Side-chain swaps in a nanobody against a KTSC domain-containing protein

The target is a KTSC domain-containing protein from Hyphomicrobiales: MADLLPEIEHSPLCGRVTRDDETVDVQIYRMANDDASWSLEVTDADGGSTVWTELFDTDQAAYAEFFRTLESEGIACFRQAPADAHLH

The starting nanobody, numbered sequentially rather than by an antibody scheme: DVQLVESGGGLVQPGGSLRLSCAASGFTFSIAEMSWFRQAPGKEREFIGAIYVASGIPYYAVSEKGRFTISRDNSKNTLYLQMNSLRPEDTAVYYCAAADKSNKRVNPGSWDYWGQGTLVTVSS

In silico complex, binder last:
């Protein structure tokens, strides 16, 4: 029972990225030792997360997909709508 | 053609613990992620956290304080929410949700399948 939580490895490529006065937190992580597949999660300033459903063979590939998305769609694509029910 | 059924809700004393389960059935190959939400009376539905089906790695709402742990049984398509140190303000209907692999990216609006919910009441 001592191993109830899996060990998570974070890539050294994790970090904050600022473009056009907006900052997002790029998180790239995997299960330690048992999985070569990396997850990509990008969190906006308000705590909203965008999480890719595919996994990446390397942390560099995950970061490259983040960068490609940033370049093609702009940083605003990661901004989540406020939890504002009056718009629905 | 994906069905989600929550169970394990009930009445629990403050400070207590409870484990919720969510069994997925149907076209479960199509599921990329599973998640927990809750909705207290008169409040908006609140994201708690989610887990990657493929890797088993959970992630949590930024506001989550570490009392809740999400896990999944890889062999049974069953999602769990372990809730510890429960408080009266944790009283809510807890929902399981899932996102289809057709979503390249998942954000709060991307959850395709929802369970009916299970009520958790933390007595004052």
């Amino acid at each position: 029972m001592a191993d109830l939580l899996p060990e998570i490895e974070h890539s050294p490529l994790c970090g904050r990225v600022t473009r056009d006065d907006e900052t997002v937190d790029v998180q790239i992580y995997r299960m330690a030792n048992d999985d070569a597949s990396w997850s990509l999660e990008v969190t906006d300033a308000d705590g909203g997360s965008t999480v890719w459903t595919e996994l990446f063979d390397t942390d560099q590939a995950a970061y490259a997909e983040f960068f490609r998305t940033l370049e093609s769609e702009g940083i605003a694509c990661f901004r989540q709508a406020p939890a504002d029910a009056h718009l629905h | 053609d994906v069905q989600l059924v929550e169970s394990g809700g009930g009445l629990v004393q403050p400070g207590g613990s409870l484990r919720l389960s969510c069994a997925a059935s149907g076209f479960t190959f199509s599921i990329a992620e599973m998640s927990w939400f809750r909705q207290a009376p008169g409040k908006e539905r609140e994201f708690i956290g989610a887990i990657y089906v493929a890797s088993g790695i959970p992630y949590y709402a930024v506001s989550e304080k570490g009392r809740f742990t999400i896990s999944r049984d890889n062999s049974k398509n069953t999602l769990y929410l372990q809730m510890n140190s429960l408080r009266p303000e944790d009283t809510a209907v807890y929902y399981c949700a899932a996102a289809d692999k057709s979503n390249k990216r998942v954000n709060p609006g991307s959850w395709d399948y929802w369970g009916q919910g299970t009520l958790v009441t933390v007595s004052s």

All structures and binding effects here come from computation, not measurement.

1. Is serine in place of the binder's Asn103, in CDR3, predicted to improve on the starting design? No, the two are roughly equal. Both residues make a backbone hydrogen bond to target Thr53, which suggests the side chain matters little. The starting design remains the template, the best design so far, on which each candidate is built.

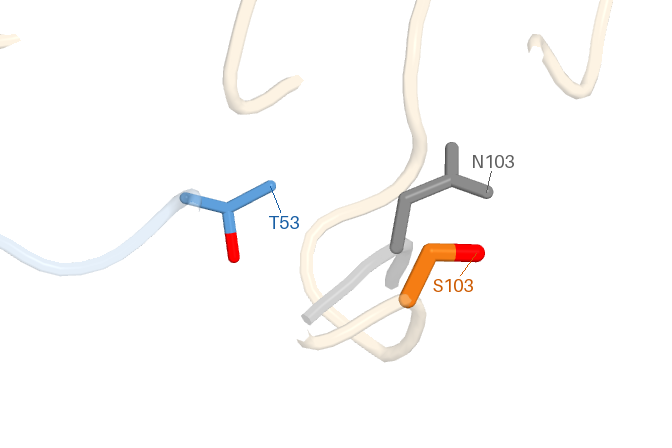
Serine in place of Asn103 beside target Thr53, with the old side chain gray, the new one orange and the target blue. Each close-up shows one of several predicted models, with close polar atoms joined by dashes; only those that persist from model to model count as bonds in the text.

2. Phenylalanine in place of Tyr59, in CDR2: keep or toss? Toss; predicted binding worsens. The tyrosine rests against target Glu41 and Val51, whereas the candidate cannot be placed reliably. The missing hydroxyl may help the ring suit this partly polar spot.

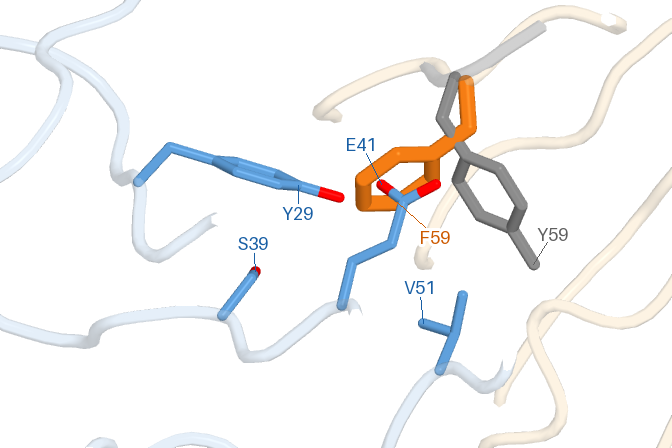
Phenylalanine in place of Tyr59, overlaid on the template's pose, with target Tyr29, Ser39, Glu41 and Val51.

3. Is binding lost with glutamine in place of Asn103? No, it is predicted to be preserved. The backbone bond to target Thr53 survives again, and binder Arg105 comes near the like-charged target Arg68 at no evident cost. The template stands.

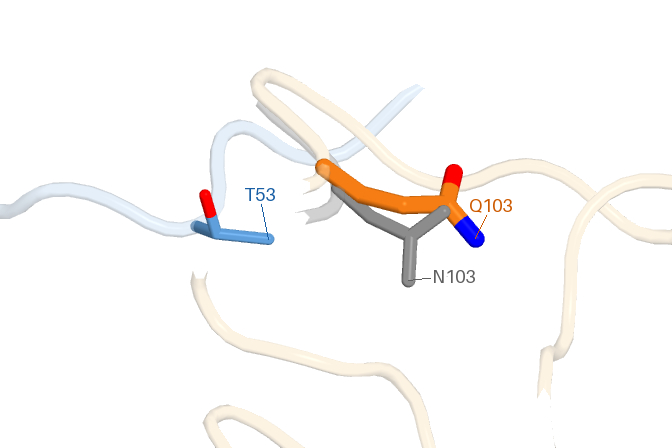
Glutamine in place of Asn103, with target Thr53.

4. How does arginine in place of Pro108, in CDR3, rate for binding? Beneficial, by prediction. Proline only leans on target Gln80. Arginine keeps that contact and adds a backbone hydrogen bond to it, plus a bond to the backbone of target Ala81, though binder Asn107 loses its contact with Gln80. A backbone NH and a long polar side chain, both absent in proline, plausibly help. This candidate becomes the template.

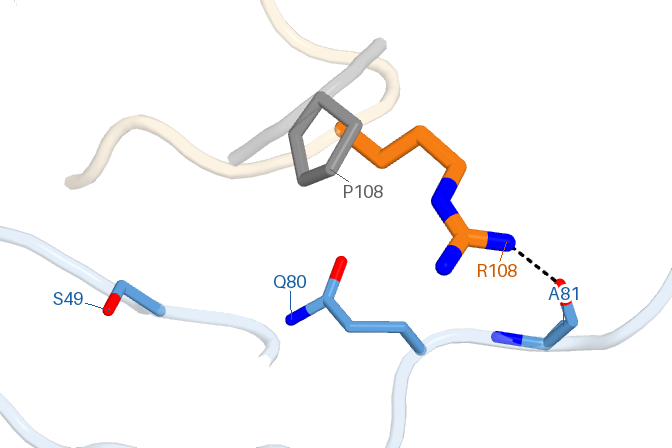
Arginine in place of Pro108, with target Ser49, Gln80 and Ala81.

5. If the binder carried isoleucine in place of Ser55, in CDR2, would binding get stronger? No, it is predicted to weaken sharply. Serine just grazes target Leu55, and with isoleucine no dependable arrangement emerges. There may be too little room for a branched, greasy side chain. The swap is dropped.

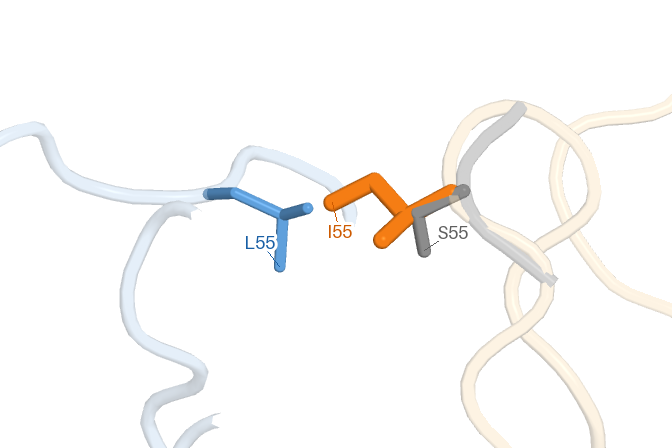
Isoleucine in place of Ser55, overlaid on the template's pose, with target Leu55.

6. With tyrosine in place of Gly109, in CDR3, does the candidate bind less or more avidly than the template? More avidly, as modelled. Glycine has no lasting contact, while tyrosine lies against target Gln80 and Ala81, apparently extending the hold on that loop. The swap joins the template.

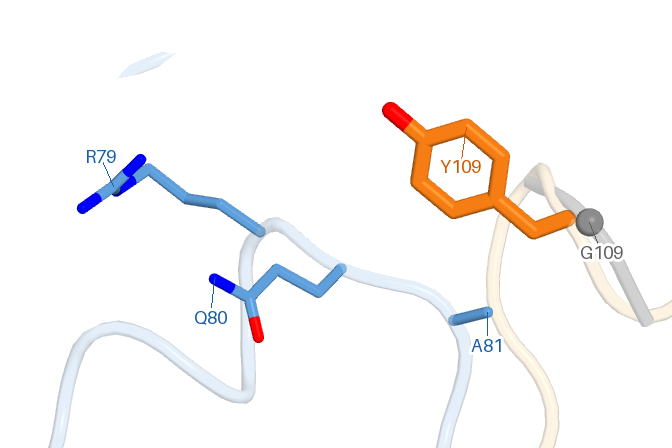
Tyrosine in place of Gly109, with target Arg79, Gln80 and Ala81.

7. Are leucine in place of Glu33, in CDR1, and tryptophan in place of Val106, in CDR3, together predicted to be an improvement? No, a large step backward. Glu33 skims target Val51, Trp52 and Thr53, and Val106 pairs backbone to backbone with Val51. The candidate finds no convincing fit. Bulky tryptophan might disrupt the pairing, but the two effects cannot be separated. Neither swap is kept.

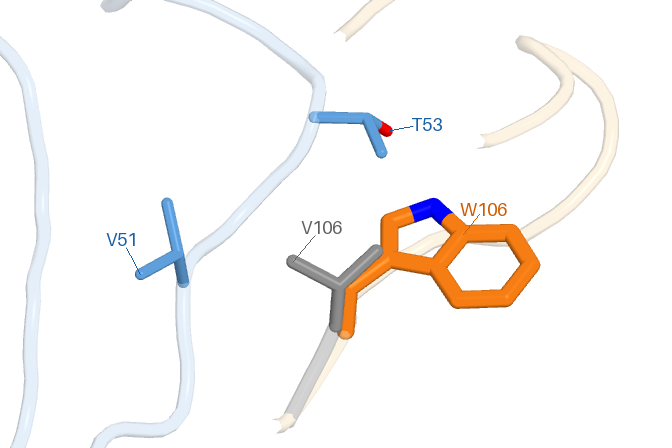
Tryptophan in place of Val106, with target Val51 and Thr53.

8. Aspartate in place of Ser102, in CDR3: keep or toss? Either; computed binding is about the same. Serine has no steady partner, and aspartate only brushes target Asp84 and His86, probably too lightly to matter. The template retains serine.

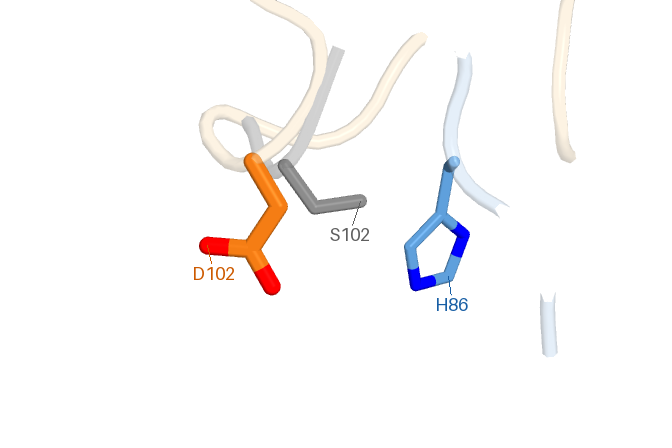
Aspartate in place of Ser102, with target His86.

9. Is binding lost with arginine in place of Lys104 and aspartate in place of Tyr109, both in CDR3? No, it is expected to hold. Arginine keeps lysine's backbone bonds to target Thr53 and salt bridge to Glu65, adds a bridge to Glu54 and loses contact with Trp52. Aspartate gives up most of tyrosine's packing. Elsewhere, binder Tyr52, Ile57 and Arg108 gain contacts with target Tyr29, Ile8 and Ala81, respectively. Gains and losses may cancel, and the template is unchanged.

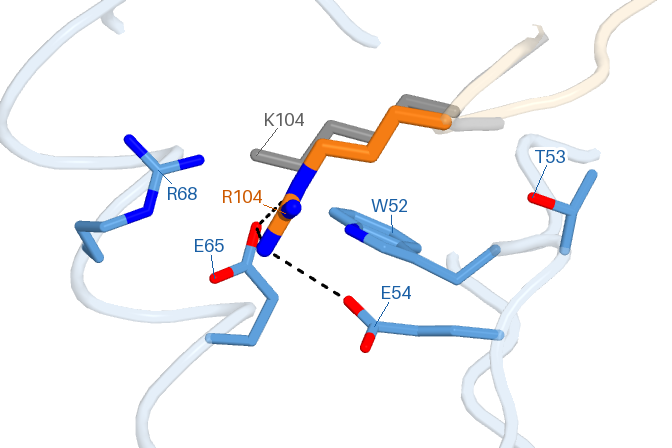
Arginine in place of Lys104, with target Trp52, Thr53, Glu54, Glu65 and Arg68.

10. How does glutamate in place of Lys104 rate? Neutral, by prediction. Lysine bridges to target Glu65 while sitting near the like-charged Arg68, and glutamate reverses those relationships. With both charges nearby and the backbone bonds to target Thr53 intact, either sign seems acceptable. The template keeps lysine.

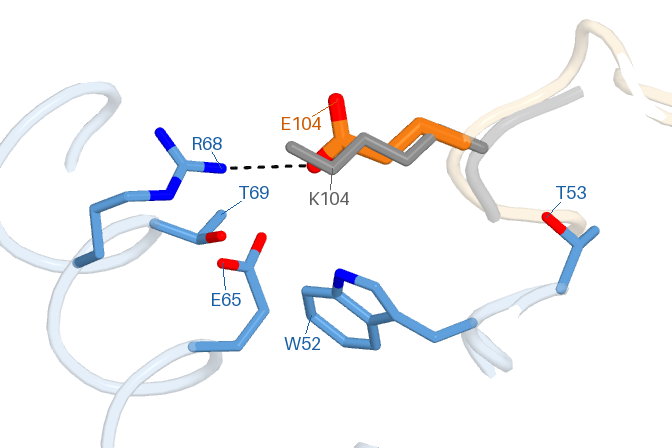
Glutamate in place of Lys104, with target Trp52, Thr53, Glu65, Arg68 and Thr69.

11. If the binder carried glutamate in place of Val106, would binding get stronger? No, modelled binding becomes far weaker. Valine's backbone pairs with target Val51, while this candidate has no trustworthy placement. Burying a charge against that strand is a plausible cause. Valine stays.

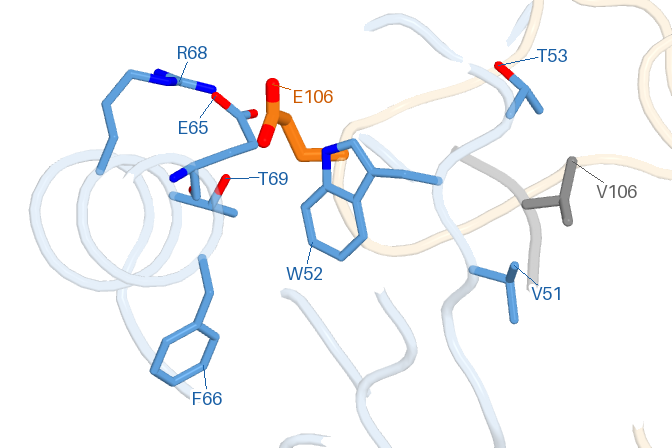
Glutamate in place of Val106, overlaid on the template's pose, with target Val51, Trp52, Thr53, Glu65 and Arg68 among the residues drawn.

12. With only aspartate in place of Tyr109, does the candidate bind less or more avidly? About equally avidly, as computed. Packing against target Gln80 and Ala81 shrinks to a faint touch on Ala81, while binder Ile57 picks up target Ile8. The aromatic ring thus appears dispensable, though it stays in the template.

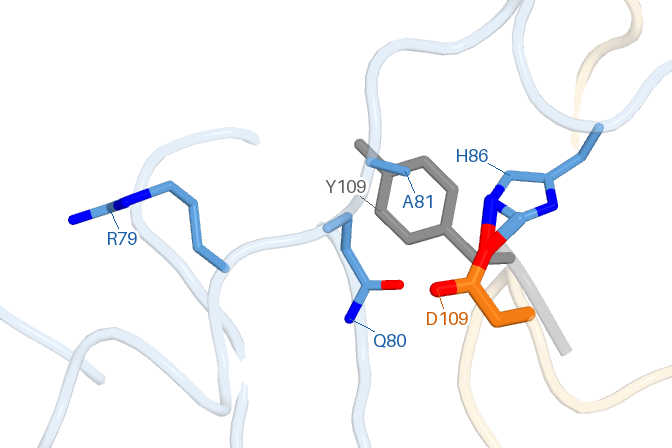
Aspartate in place of Tyr109, with target Arg79, Gln80, Ala81 and His86.

13. Are leucine in place of Ile57, in CDR2, and asparagine in place of Arg105, in CDR3, predicted to improve on the template? No, they are a major setback. Ile57 lies against target Tyr29, Arg30 and Met31. Binder Arg105 covers target Thr50, Trp52 and Pro82 and forms a salt bridge with Glu73. The candidate yields no credible complex. Short, neutral asparagine cannot make that bridge, but leucine's different shape may also contribute. Both are discarded.

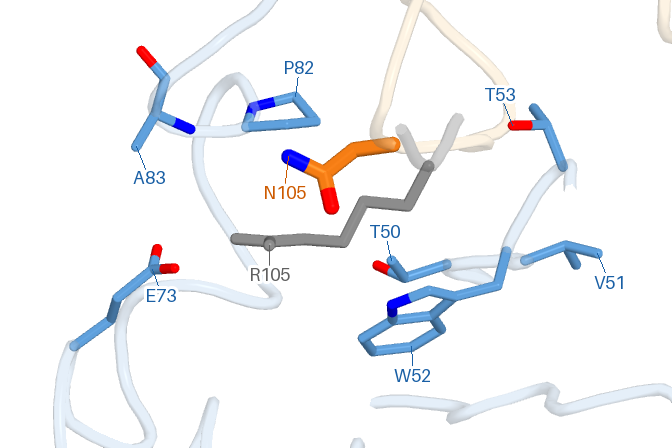
Asparagine in place of Arg105, overlaid on the template's pose, with target residues including Thr50, Trp52, Glu73 and Pro82.

14. Alanine in place of Tyr113, in CDR3: keep or toss? Toss; predicted binding declines. Neither residue steadily touches the target, so direct contacts do not explain this. The effect may be indirect: binder Glu33 replaces Ala32 against target Thr53, and binder Tyr52 loses target Leu55.

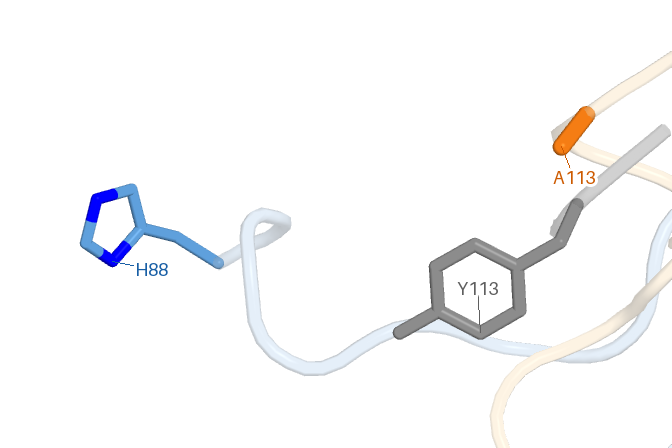
Alanine in place of Tyr113, with target His88.

15. Is binding lost with valine in place of both Tyr52 and Tyr59, in CDR2? No, a gain is predicted. In the template, Tyr52 meets target Ser39, Val51 and Leu55, and binder Tyr59 meets Val51. With the valines the binder shifts: both reach target Thr53, and Val59 keeps Val51. In the binder's framework, Phe47 now touches target Val51, while Tyr60 and Val62 make backbone hydrogen bonds to target Tyr29. Binder Ala32, Ile57 and Lys104 lose packing against target Thr53, Met31 and Trp52, respectively. Smaller side chains may let the framework approach, though neither swap can be credited alone. Both enter the template.

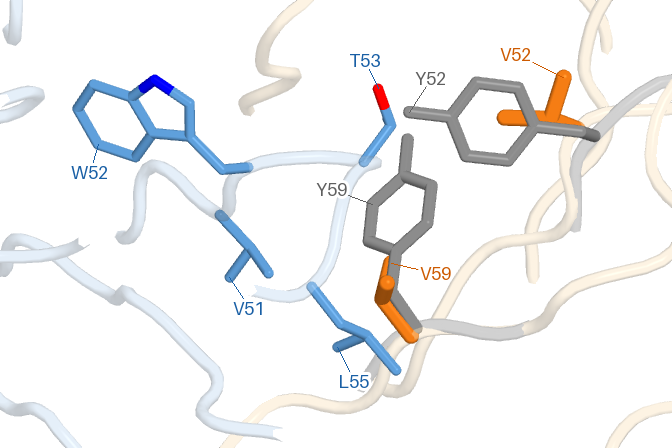
Valines in place of Tyr52 and Tyr59, with the old binder overlaid on the new pose beside target Val51, Trp52, Thr53 and Leu55.

16. How does leucine in place of Val106 rate? Very harmful, by prediction. Leucine retains the backbone pairing with target Val51 and the packing against Thr53, while binder Lys65 loses target Arg30. These contacts hardly explain so large a drop, though the site may need valine's compact shape. The swap is dropped.

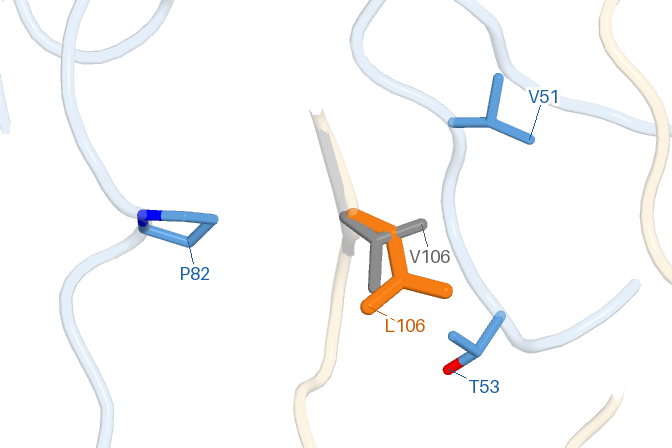
Leucine in place of Val106, with target Val51, Thr53 and Pro82.

The best design is candidate 15, which carries Val52, Val59, Arg108 and Tyr109. Its interface is modelled with confidence, and it is predicted to bind far better than the start.

Its sequence: DVQLVESGGGLVQPGGSLRLSCAASGFTFSIAEMSWFRQAPGKEREFIGAIVVASGIPVYAVSEKGRFTISRDNSKNTLYLQMNSLRPEDTAVYYCAAADKSNKRVNRYSWDYWGQGTLVTVSS

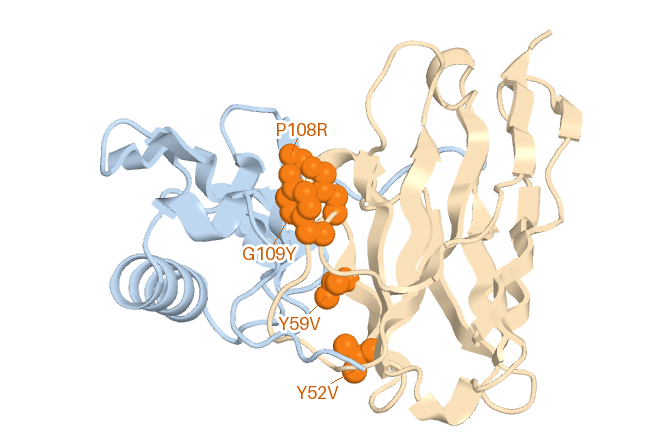
The whole final complex, with the target pale blue, the binder pale orange and side chains that differ from the start as orange spheres.

The predictions favor a CDR3 whose backbone pairs with target Val51 and Thr53 through binder positions 106 and 104. Position 106 wants compact, nonpolar valine, while 102 to 104 tolerate the polar and charged swaps tried. Binder Arg105 seems worth keeping for its packing and its bridge to target Glu73. Near target Gln80, arginine is favored over proline at 108, although its contacts do not persist in the final pose. At 109, tyrosine beats glycine, and aspartate does about as well as tyrosine.

In CDR2, the predictions favor valines together at 52 and 59, with the framework settling against target Tyr29 and its neighbors. They disfavor a larger or charged residue at 106, isoleucine at 55, alanine at 113, phenylalanine at 59 in the starting design, and leucine at 57 combined with asparagine at 105.